The binder covered a patch of loops and neighbouring helices on 2-dehydro-3-deoxy-D-gluconate 5-dehydrogenase from Bacillales, a surface that mixed charged, polar and hydrophobic side chains. All structures and binding effects described here came from computation, not measurement.

Target sequence: MIDYKNLFDLSGKTAIITGASRGLGREMANALAQQGANIVAADLNLNDVEQAAGELKQEHNVEALAVQVDVTNEDEVEKLIESTVERFGKIDIVINNAGICQKIKAEEMSLKDWNKTMEVNVNGVFLVSKLAGVKMMETGGGSIINIASMSSFIANTEAQCAYNTSKAAVAMMTKCLANEWVSHNIRVNAIAPGYMETDMAKPLFAEGGELRHVLDYIPMKRLGKPFELGGLAIYLASEASSYATGSVFVVDGGYTIQ

Starting 84-residue minibinder: GFEEIKNEILDKLDDKLPDELAKELIEFVRENADEDGLEEFAEELMAAYKKVAAAVGISDDYTLNAFRAALDEFVSKVKELKAS

Structure prediction before any mutation:
């Protein structure tokens, strides 16, 4: 008999989450920790990520490690992987959540800033996936979850060509790595969020805010809350999703169906 | 010295942040950085970040954390300078 409740259990699993100090990454870390996963919280600001790791330990009674990392720096990603293996002996789950978004007219965007978007959103996902993936191959597999975007599939009303291009690349990288790594028991999937209610986004969508009108294009007429990605993160991290690989799961309040 | 520490944060802002955000914050640092009013400067720079980021269409947490890392390092180094 299948124990459906146990399929979502992450006890004893080790999860790396990039961009884990705040917002979506912090909330997905909450979700996995609540299911029993030990968390390696990775981010650019050491103080912020140490605070996040401390809170995860206290709130969920799991182990948590804070690692300062720039995902565009291969040596720093190597140290992230090494620190994880030294502390926990394995890597079971990776959430590639670190990413940037610049809204700027295409004709005004410098090549330097274009490249910065590609370096963080594409190269960073690749570097973390590659280095963690090699360790997963050594320990019998794992699950990689990339944070793409609904913008992987559509053009927004805002000018954000570099962002959309980068997130389309993440969606395709997800499929490619899934296909290559099936023989290693590594699943690779993506979550494609719509407009999410983070602290930085709230003022833009408030009454009088610059992006308030965007709500008219969302069928549910609201931003998604970060916790509304948590169940999907648990599903994709766990044995409950053992037949899912190479898939992009859109959670956007219906934005892309129109 | 203080000018060297100031130049270090200017370099990090230029390197880690998108150009339009970096330019505005670099000007703010050049005009307002004050060794004696460190805490007030840090608060004003964070407020400037939020205002400029919104104006130039930047709302992701990762860019914010890059900025906060640069600011934390600046504050730490100025405190070390004053303690020596």
């Amino acid at each position: 008999m299948i124990d459906y409740k146990n399929l979502f259990d992450l006890s004893g699993k080790t999860a790396i989450i990039t961009g884990a100090s705040r917002g979506l990454g912090r909330e997905m870390a909450n979700a996995l920790a609540q299911q029993g996963a030990n968390i390696v919280a990775a981010d650019l600001n050491l103080n912020d990520v140490e605070q996040a790791a401390g809170e995860l330990k206290q709130e969920h009674n799991v182990e948590a490690l804070a690692v300062q990392v720039d995902v565009t720096n291969e040596d720093e990603v190597e140290k992230l992987i090494e620190s994880t293996v030294e502390r926990f002996g394995k890597i079971d789950i990776v959430i590639n959540n670190a990413g940037i978004c610049q809204k700027i007219k295409a004709e005004e965007m410098s090549l330097k800033d274009w490249n910065k978007t590609m370096e963080v959103n594409v190269n960073g996902v690749f570097l973390v996936s590659k280095l963690a993936g090699v360790k997963m191959m050594e320990t019998g597999g794992g699950s990689i979850i990339n944070i793409a975007s609904m913008s992987s599939f559509i053009a927004n009303t805002e000018a954000q060509c570099a962002y959309n291009t980068s997130k389309a690349a993440v969606a395709m990288m997800t499929k490619c790595l899934a296909n290559e790594w099936v023989s290693h028991n590594i699943r690779v999937n993506a979550i494609a969020p719509g407009y999410m209610e983070t602290d930085m986004a709230k003022p833009l969508f408030a009454e009088g805010g610059e992006l308030r009108h965007v709500l008219d294009y969302i069928p549910m007429k609201r931003l998604g809350k970060p916790f509304e990605l948590g169940g999907l993160a648990i599903y994709l991290a766990s044995e409950a999703s053992s037949y899912a690989t190479g898939s992009v799961f859109v959670v956007d309040g219906g934005y892309t169906i129109q | 010295g203080f000018e060297e520490i100031k130049n270090e944060i200017l370099d990090k802002l230029d390197d880690k942040l998108p150009d339009e955000l970096a330019k505005e914050l670099i000007e703010f640092v050049r005009e307002n950085a004050d060794e004696d009013g460190l805490e007030e400067f840090a608060e004003e720079l964070m407020a400037a970040y939020k205002k400029v980021a919104a104006a130039v269409g930047i709302s992701d947490d990762y860019t914010l954390n890059a900025f906060r890392a640069a600011l934390d390092e600046f504050v730490s180094k100025v405190k070390e300078l004053k303690a020596s």

The binder's fourth helix lay along target R22 and the stretch from D43 to D48, while the end of its first helix and the start of its second met target D70, K112 and D113. Each mutant was built on the running best and compared with it. Substitution positions always refer to the binder.

The first mutant combined G to P at position 57, I to M at 58, Y to N at 62 and D to L at 72, and was predicted to be strongly affinity-lowering. No reliable bound structure emerged. Binder Y62 had nestled against target L44, A98, G99, I100 and V120, a site asparagine would fill poorly, and proline may have distorted the loop that hydrogen-bonded to target K103. No single substitution could be blamed.

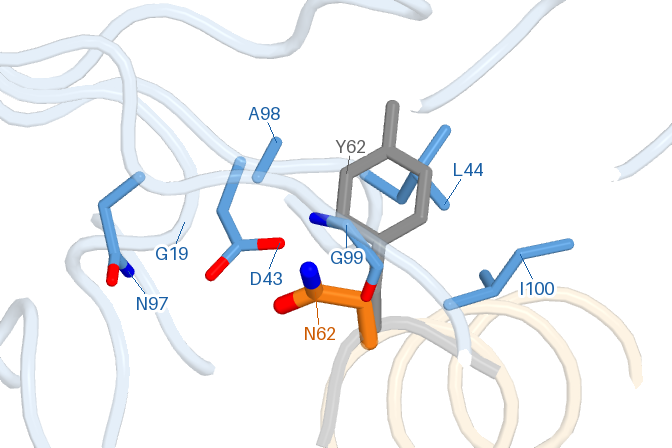
Y to N at position 62, laid onto the earlier pose near target L44, A98, G99 and I100, with the old side chain gray, the new one orange and target residues blue. These views use one predicted model apiece and draw its polar contacts as dashes; the text goes by what most predictions agree on, which may be fewer bonds.

It was through D to S at position 19 and N to S at 65 that the binder was next modified, and its predicted affinity rose. Binder S19 gave up contacts with target S110 and K112, but hydrogen-bonded to D113 where the aspartate had placed a like charge. Binder S65 kept the hydrogen bonds to target R22 and D43 and settled against L44, while binder Y62 switched its hydrogen bond from the target's V71 backbone to D70. Charge relief and a closer fit may both have helped. This mutant became the running best.

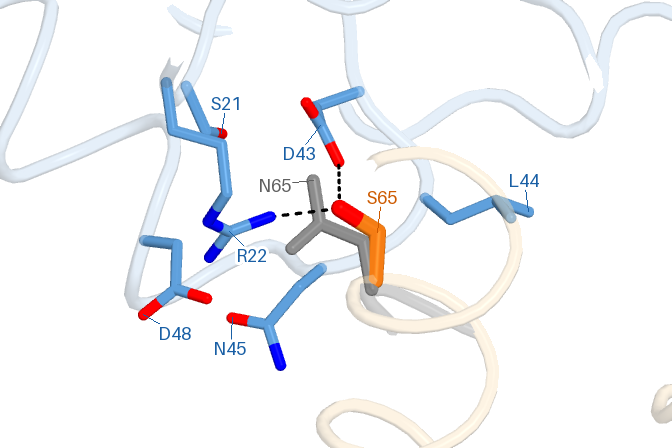
N to S at position 65, with target R22, D43 and L44.

Next came S back to N at position 65, with R to K at 68. Predicted affinity worsened. The lysine reproduced the arginine's contacts, including a salt bridge to target D48, whereas the asparagine kept its hydrogen bonds but rested on target D43 instead of L44. This hinted that the smaller serine fitted better.

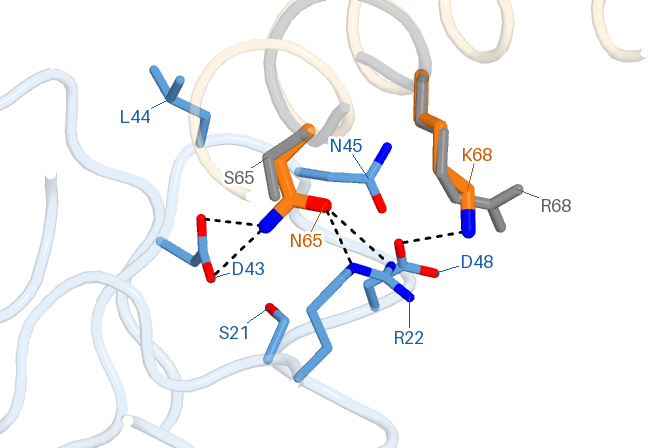
S to N at position 65 and R to K at 68, with target R22, D43, L44 and D48.

Against the running best, L to F at position 64 with A to L at 69 was predicted to lose on binding. The phenylalanine found only the leucine's partners, target R22 and M200. Binder L69 merely grazed target N45, on which the alanine had rested, so extra hydrophobic bulk apparently bought nothing.

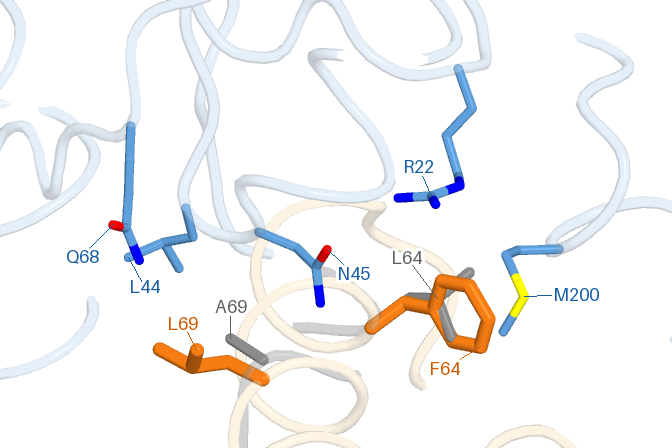
L to F at position 64 and A to L at 69, with target R22, N45, Q68 and M200.

With L to H at position 17 and V to N at 56, modelled engagement of the target waned sharply. No dependable pose was found. The original residues had only brushed target K116 and K103, so their contacts did not explain the result; the polar replacements may have unsettled the binder's own fold.

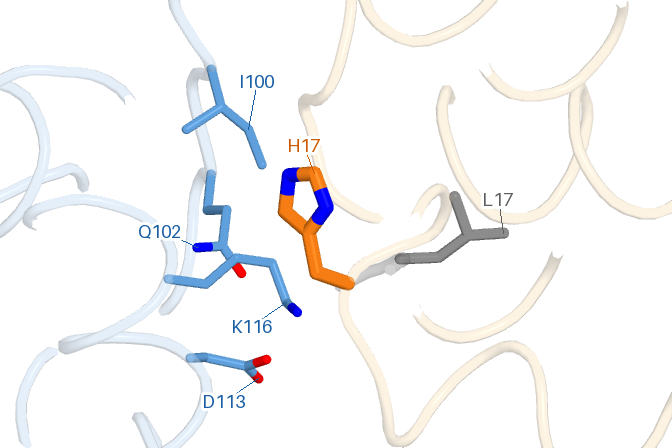
L to H at position 17, laid onto the earlier pose near target I100, Q102, D113 and K116.

For S to T at position 59, the prediction was affinity-neutral. The added methyl group extended this loop residue's contact from target M200 to A201 and L204, without evident benefit, and the substitution was not retained.

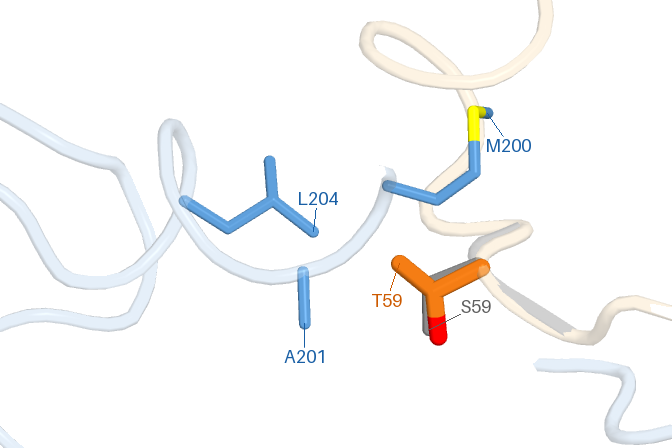
S to T at position 59, with target M200, A201 and L204.

A mutant carrying D to E at position 14, Y to V at 49, A to R at 55 and L to Q at 64 was computed to be strongly affinity-lowering. Binder E14 lost the aspartate's bonds to target K112, V49 no longer reached target M200, and R55 stayed peripheral. Binder Q64 still lay on target R22 and M200, but was more polar than leucine. Poorer hydrophobic cover of the methionine was one plausible cause.

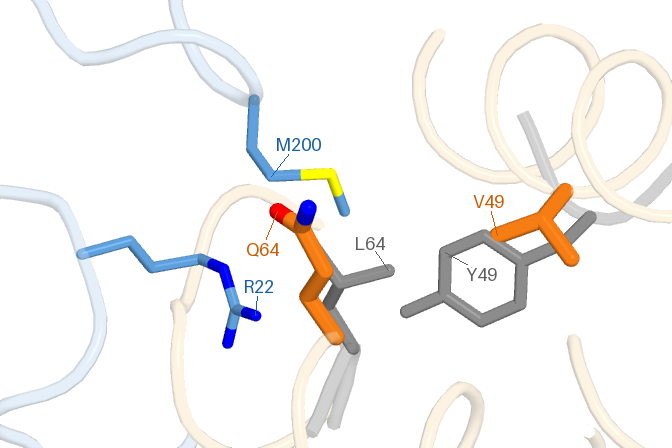
L to Q at position 64 and Y to V at 49, with target R22 and M200.

The binder was then modified through A to E at position 69 alone, and its predicted affinity rose. The glutamate kept the alanine's contact with target N45 and added hydrogen bonds to N45, Q68 and the L46 backbone. A carboxylate can accept hydrogen bonds from such amides, which probably explained why it suited a site that leucine had not exploited. This became the running best.

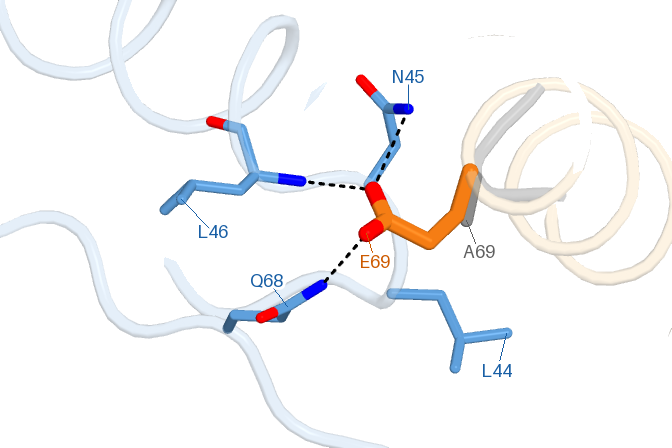
A to E at position 69, with target N45, L46 and Q68.

I to A at position 58 and L to D at 64 followed. Predicted affinity worsened greatly. Neither shorter side chain held a lasting contact, and binder S59 also came away from target M200. The aspartate formed no salt bridge with target R22 to offset the leucine's lost packing.

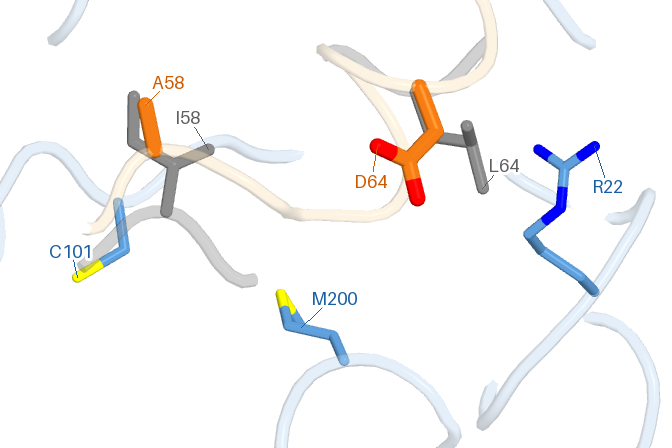
L to D at position 64 and I to A at 58, with target R22, C101 and M200.

Against the running best, the combination of G to D at position 57, D to E at 60, R to N at 68 and D to L at 72 was expected to lose heavily on binding. The complex could not be placed with confidence. The original residues had bonded to target K103, the C101 backbone, D48, N45 and N47, so several attachments were disturbed at once.

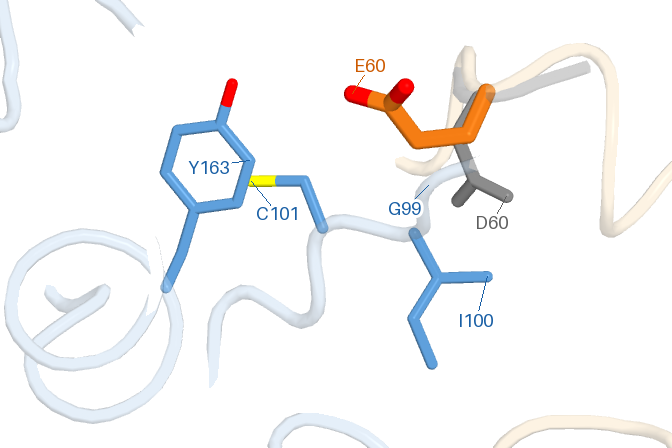
D to E at position 60, with target G99, I100 and C101.

With D to F at position 72 alone, modelled engagement waned. The ring lay against target N45 and N47 but could not replace the aspartate's hydrogen bonds to them, suggesting that these asparagines needed a polar partner.

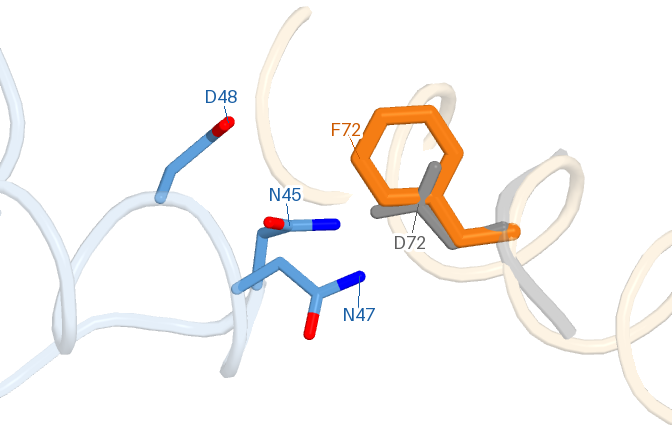
D to F at position 72, with target N45 and N47.

For I to L at position 58, S to E at 59, L to F at 64 and R to Q at 68 together, the prediction was strongly affinity-reducing. Binder E59 gained a salt bridge to target K103 but left M200, while L58 and F64 changed little. The neutral Q68 of the binder lost the salt bridge to target D48, possibly the costlier change.

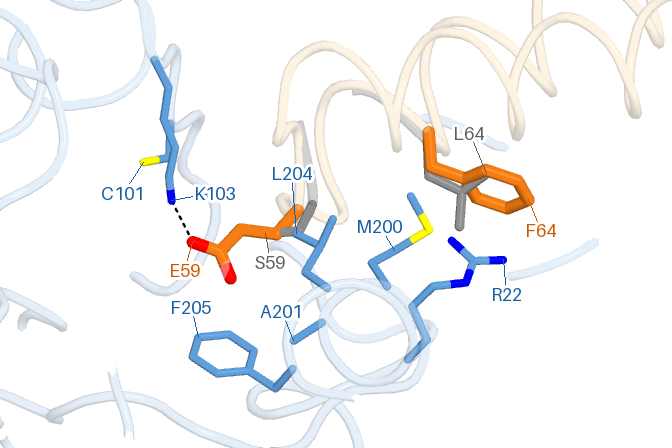
S to E at position 59 and L to F at 64, with target R22, K103, M200 and L204.

The mutant with D to T at position 14 was predicted to be affinity-preserving. Threonine gave up the salt bridge to target K112, which therefore seemed dispensable. The running best kept its aspartate.

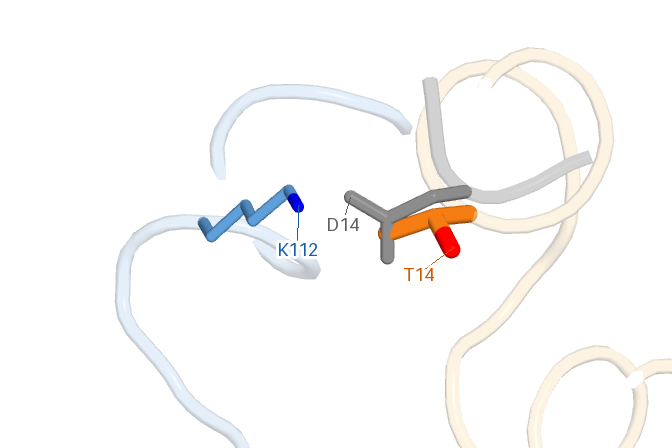
D to T at position 14, with target K112.

Through I to M at position 9, K to L at 50, S to T at 59 and R to K at 68, the binder was modified again, and its predicted affinity rose. Binder M9 stayed off the target, L50 just reached target M200, and T59 rested on it. Binder K68 kept the salt bridge to target D48 but lost the backbone hydrogen bond to N45, and binder L64 slipped off target M200. These contacts did not explain the gain. All four substitutions were carried forward.

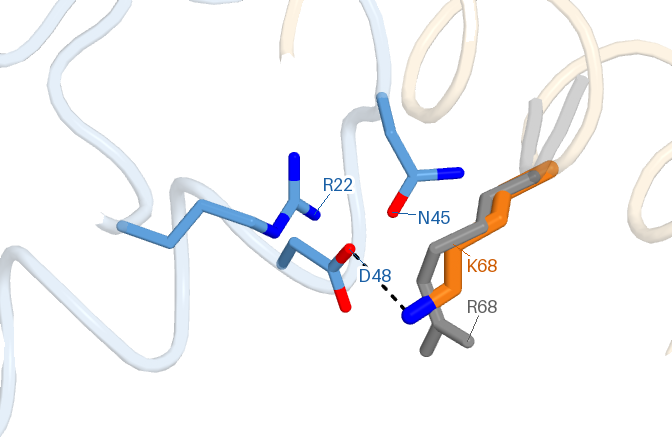
R to K at position 68, with target R22, N45 and D48.

Then came K to D at position 16, L to T at 17, S to G at 19 and D to S at 60. Predicted affinity worsened severely. No credible pose remained. The charge reversal would have set an acid against target D70, the lysine's salt-bridge partner, and glycine lacked the hydroxyl that had bonded to target D113, although neither effect was isolated.

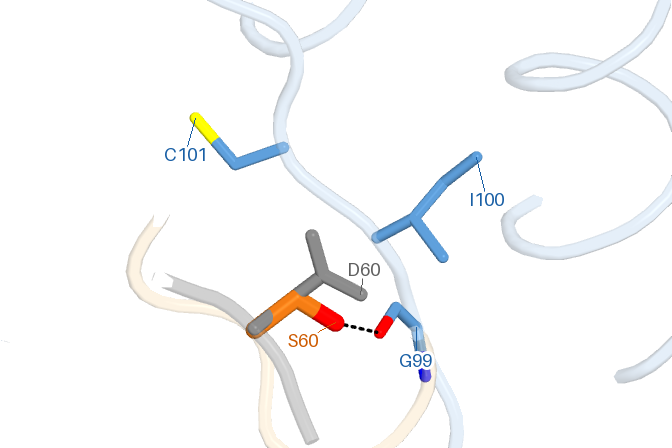
D to S at position 60, with target G99, I100 and C101.

Against the running best, L to E at position 64 with S to D at 65 was predicted to lose by a wide margin. Both acids formed salt bridges with target R22, but binder D65 now sat near target D43 and D48. Repulsion in this acidic neighbourhood probably outweighed the new attraction.

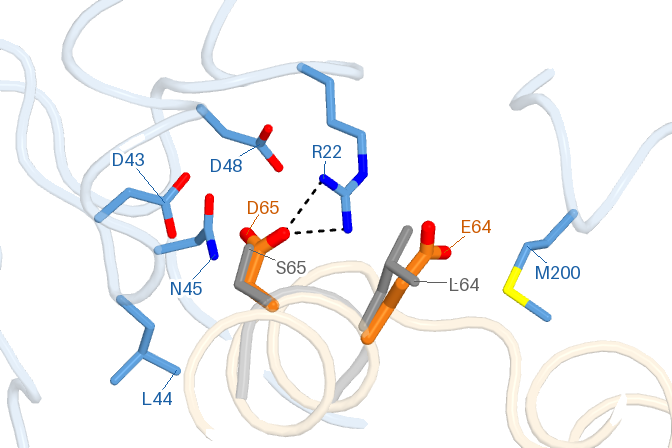
S to D at position 65 and L to E at 64, with target R22, D43 and D48.

With K to Y at position 16 and A to E at 66, modelled engagement waned steeply. The tyrosine lost the salt bridge to target D70. Binder E66 gained one to target K116 and pressed on L44, but binder D15 lost its backbone hydrogen bond to that lysine. The new ion pair seemed a poor exchange for the old.

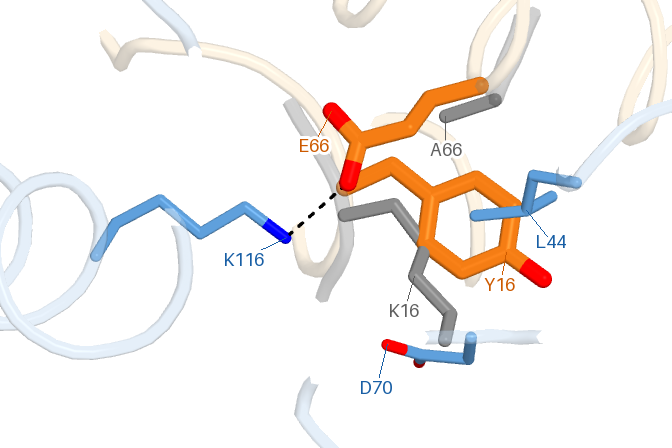
K to Y at position 16 and A to E at 66, with target L44, D70 and K116.

The best design overall carried M9, S19, L50, T59, S65, K68 and E69. Its interface was modelled with confidence, and it was predicted to bind far better than the start.

Final sequence: GFEEIKNEMLDKLDDKLPSELAKELIEFVRENADEDGLEEFAEELMAAYLKVAAAVGITDDYTLSAFKEALDEFVSKVKELKAS

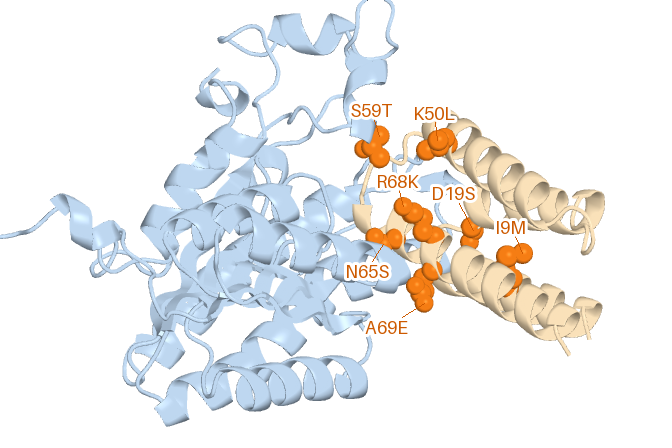
The final complex, with the target pale blue, the binder pale orange and side chains that differ from the start as orange spheres.

The predictions favored a fourth helix that answered the target's polar groups closely. The clearest evidence was for binder E69 facing target N45, L46 and Q68, and binder D72 facing target N45 and N47. Combined substitutions suggested, less firmly, an aromatic residue at position 62 against target L44 and V120, leucine at 64 over R22, a small neutral hydroxyl at 65 between R22 and D43, and a positive charge at 68 for D48. Outside that helix, they favored lysine at 16 for target D70, serine at 19 for D113, and aspartate at 60 beside I100 and C101. They disfavored acids at 64 and 65, bulky hydrophobic residues at 69 and 72, and polar replacements at 17 and 56.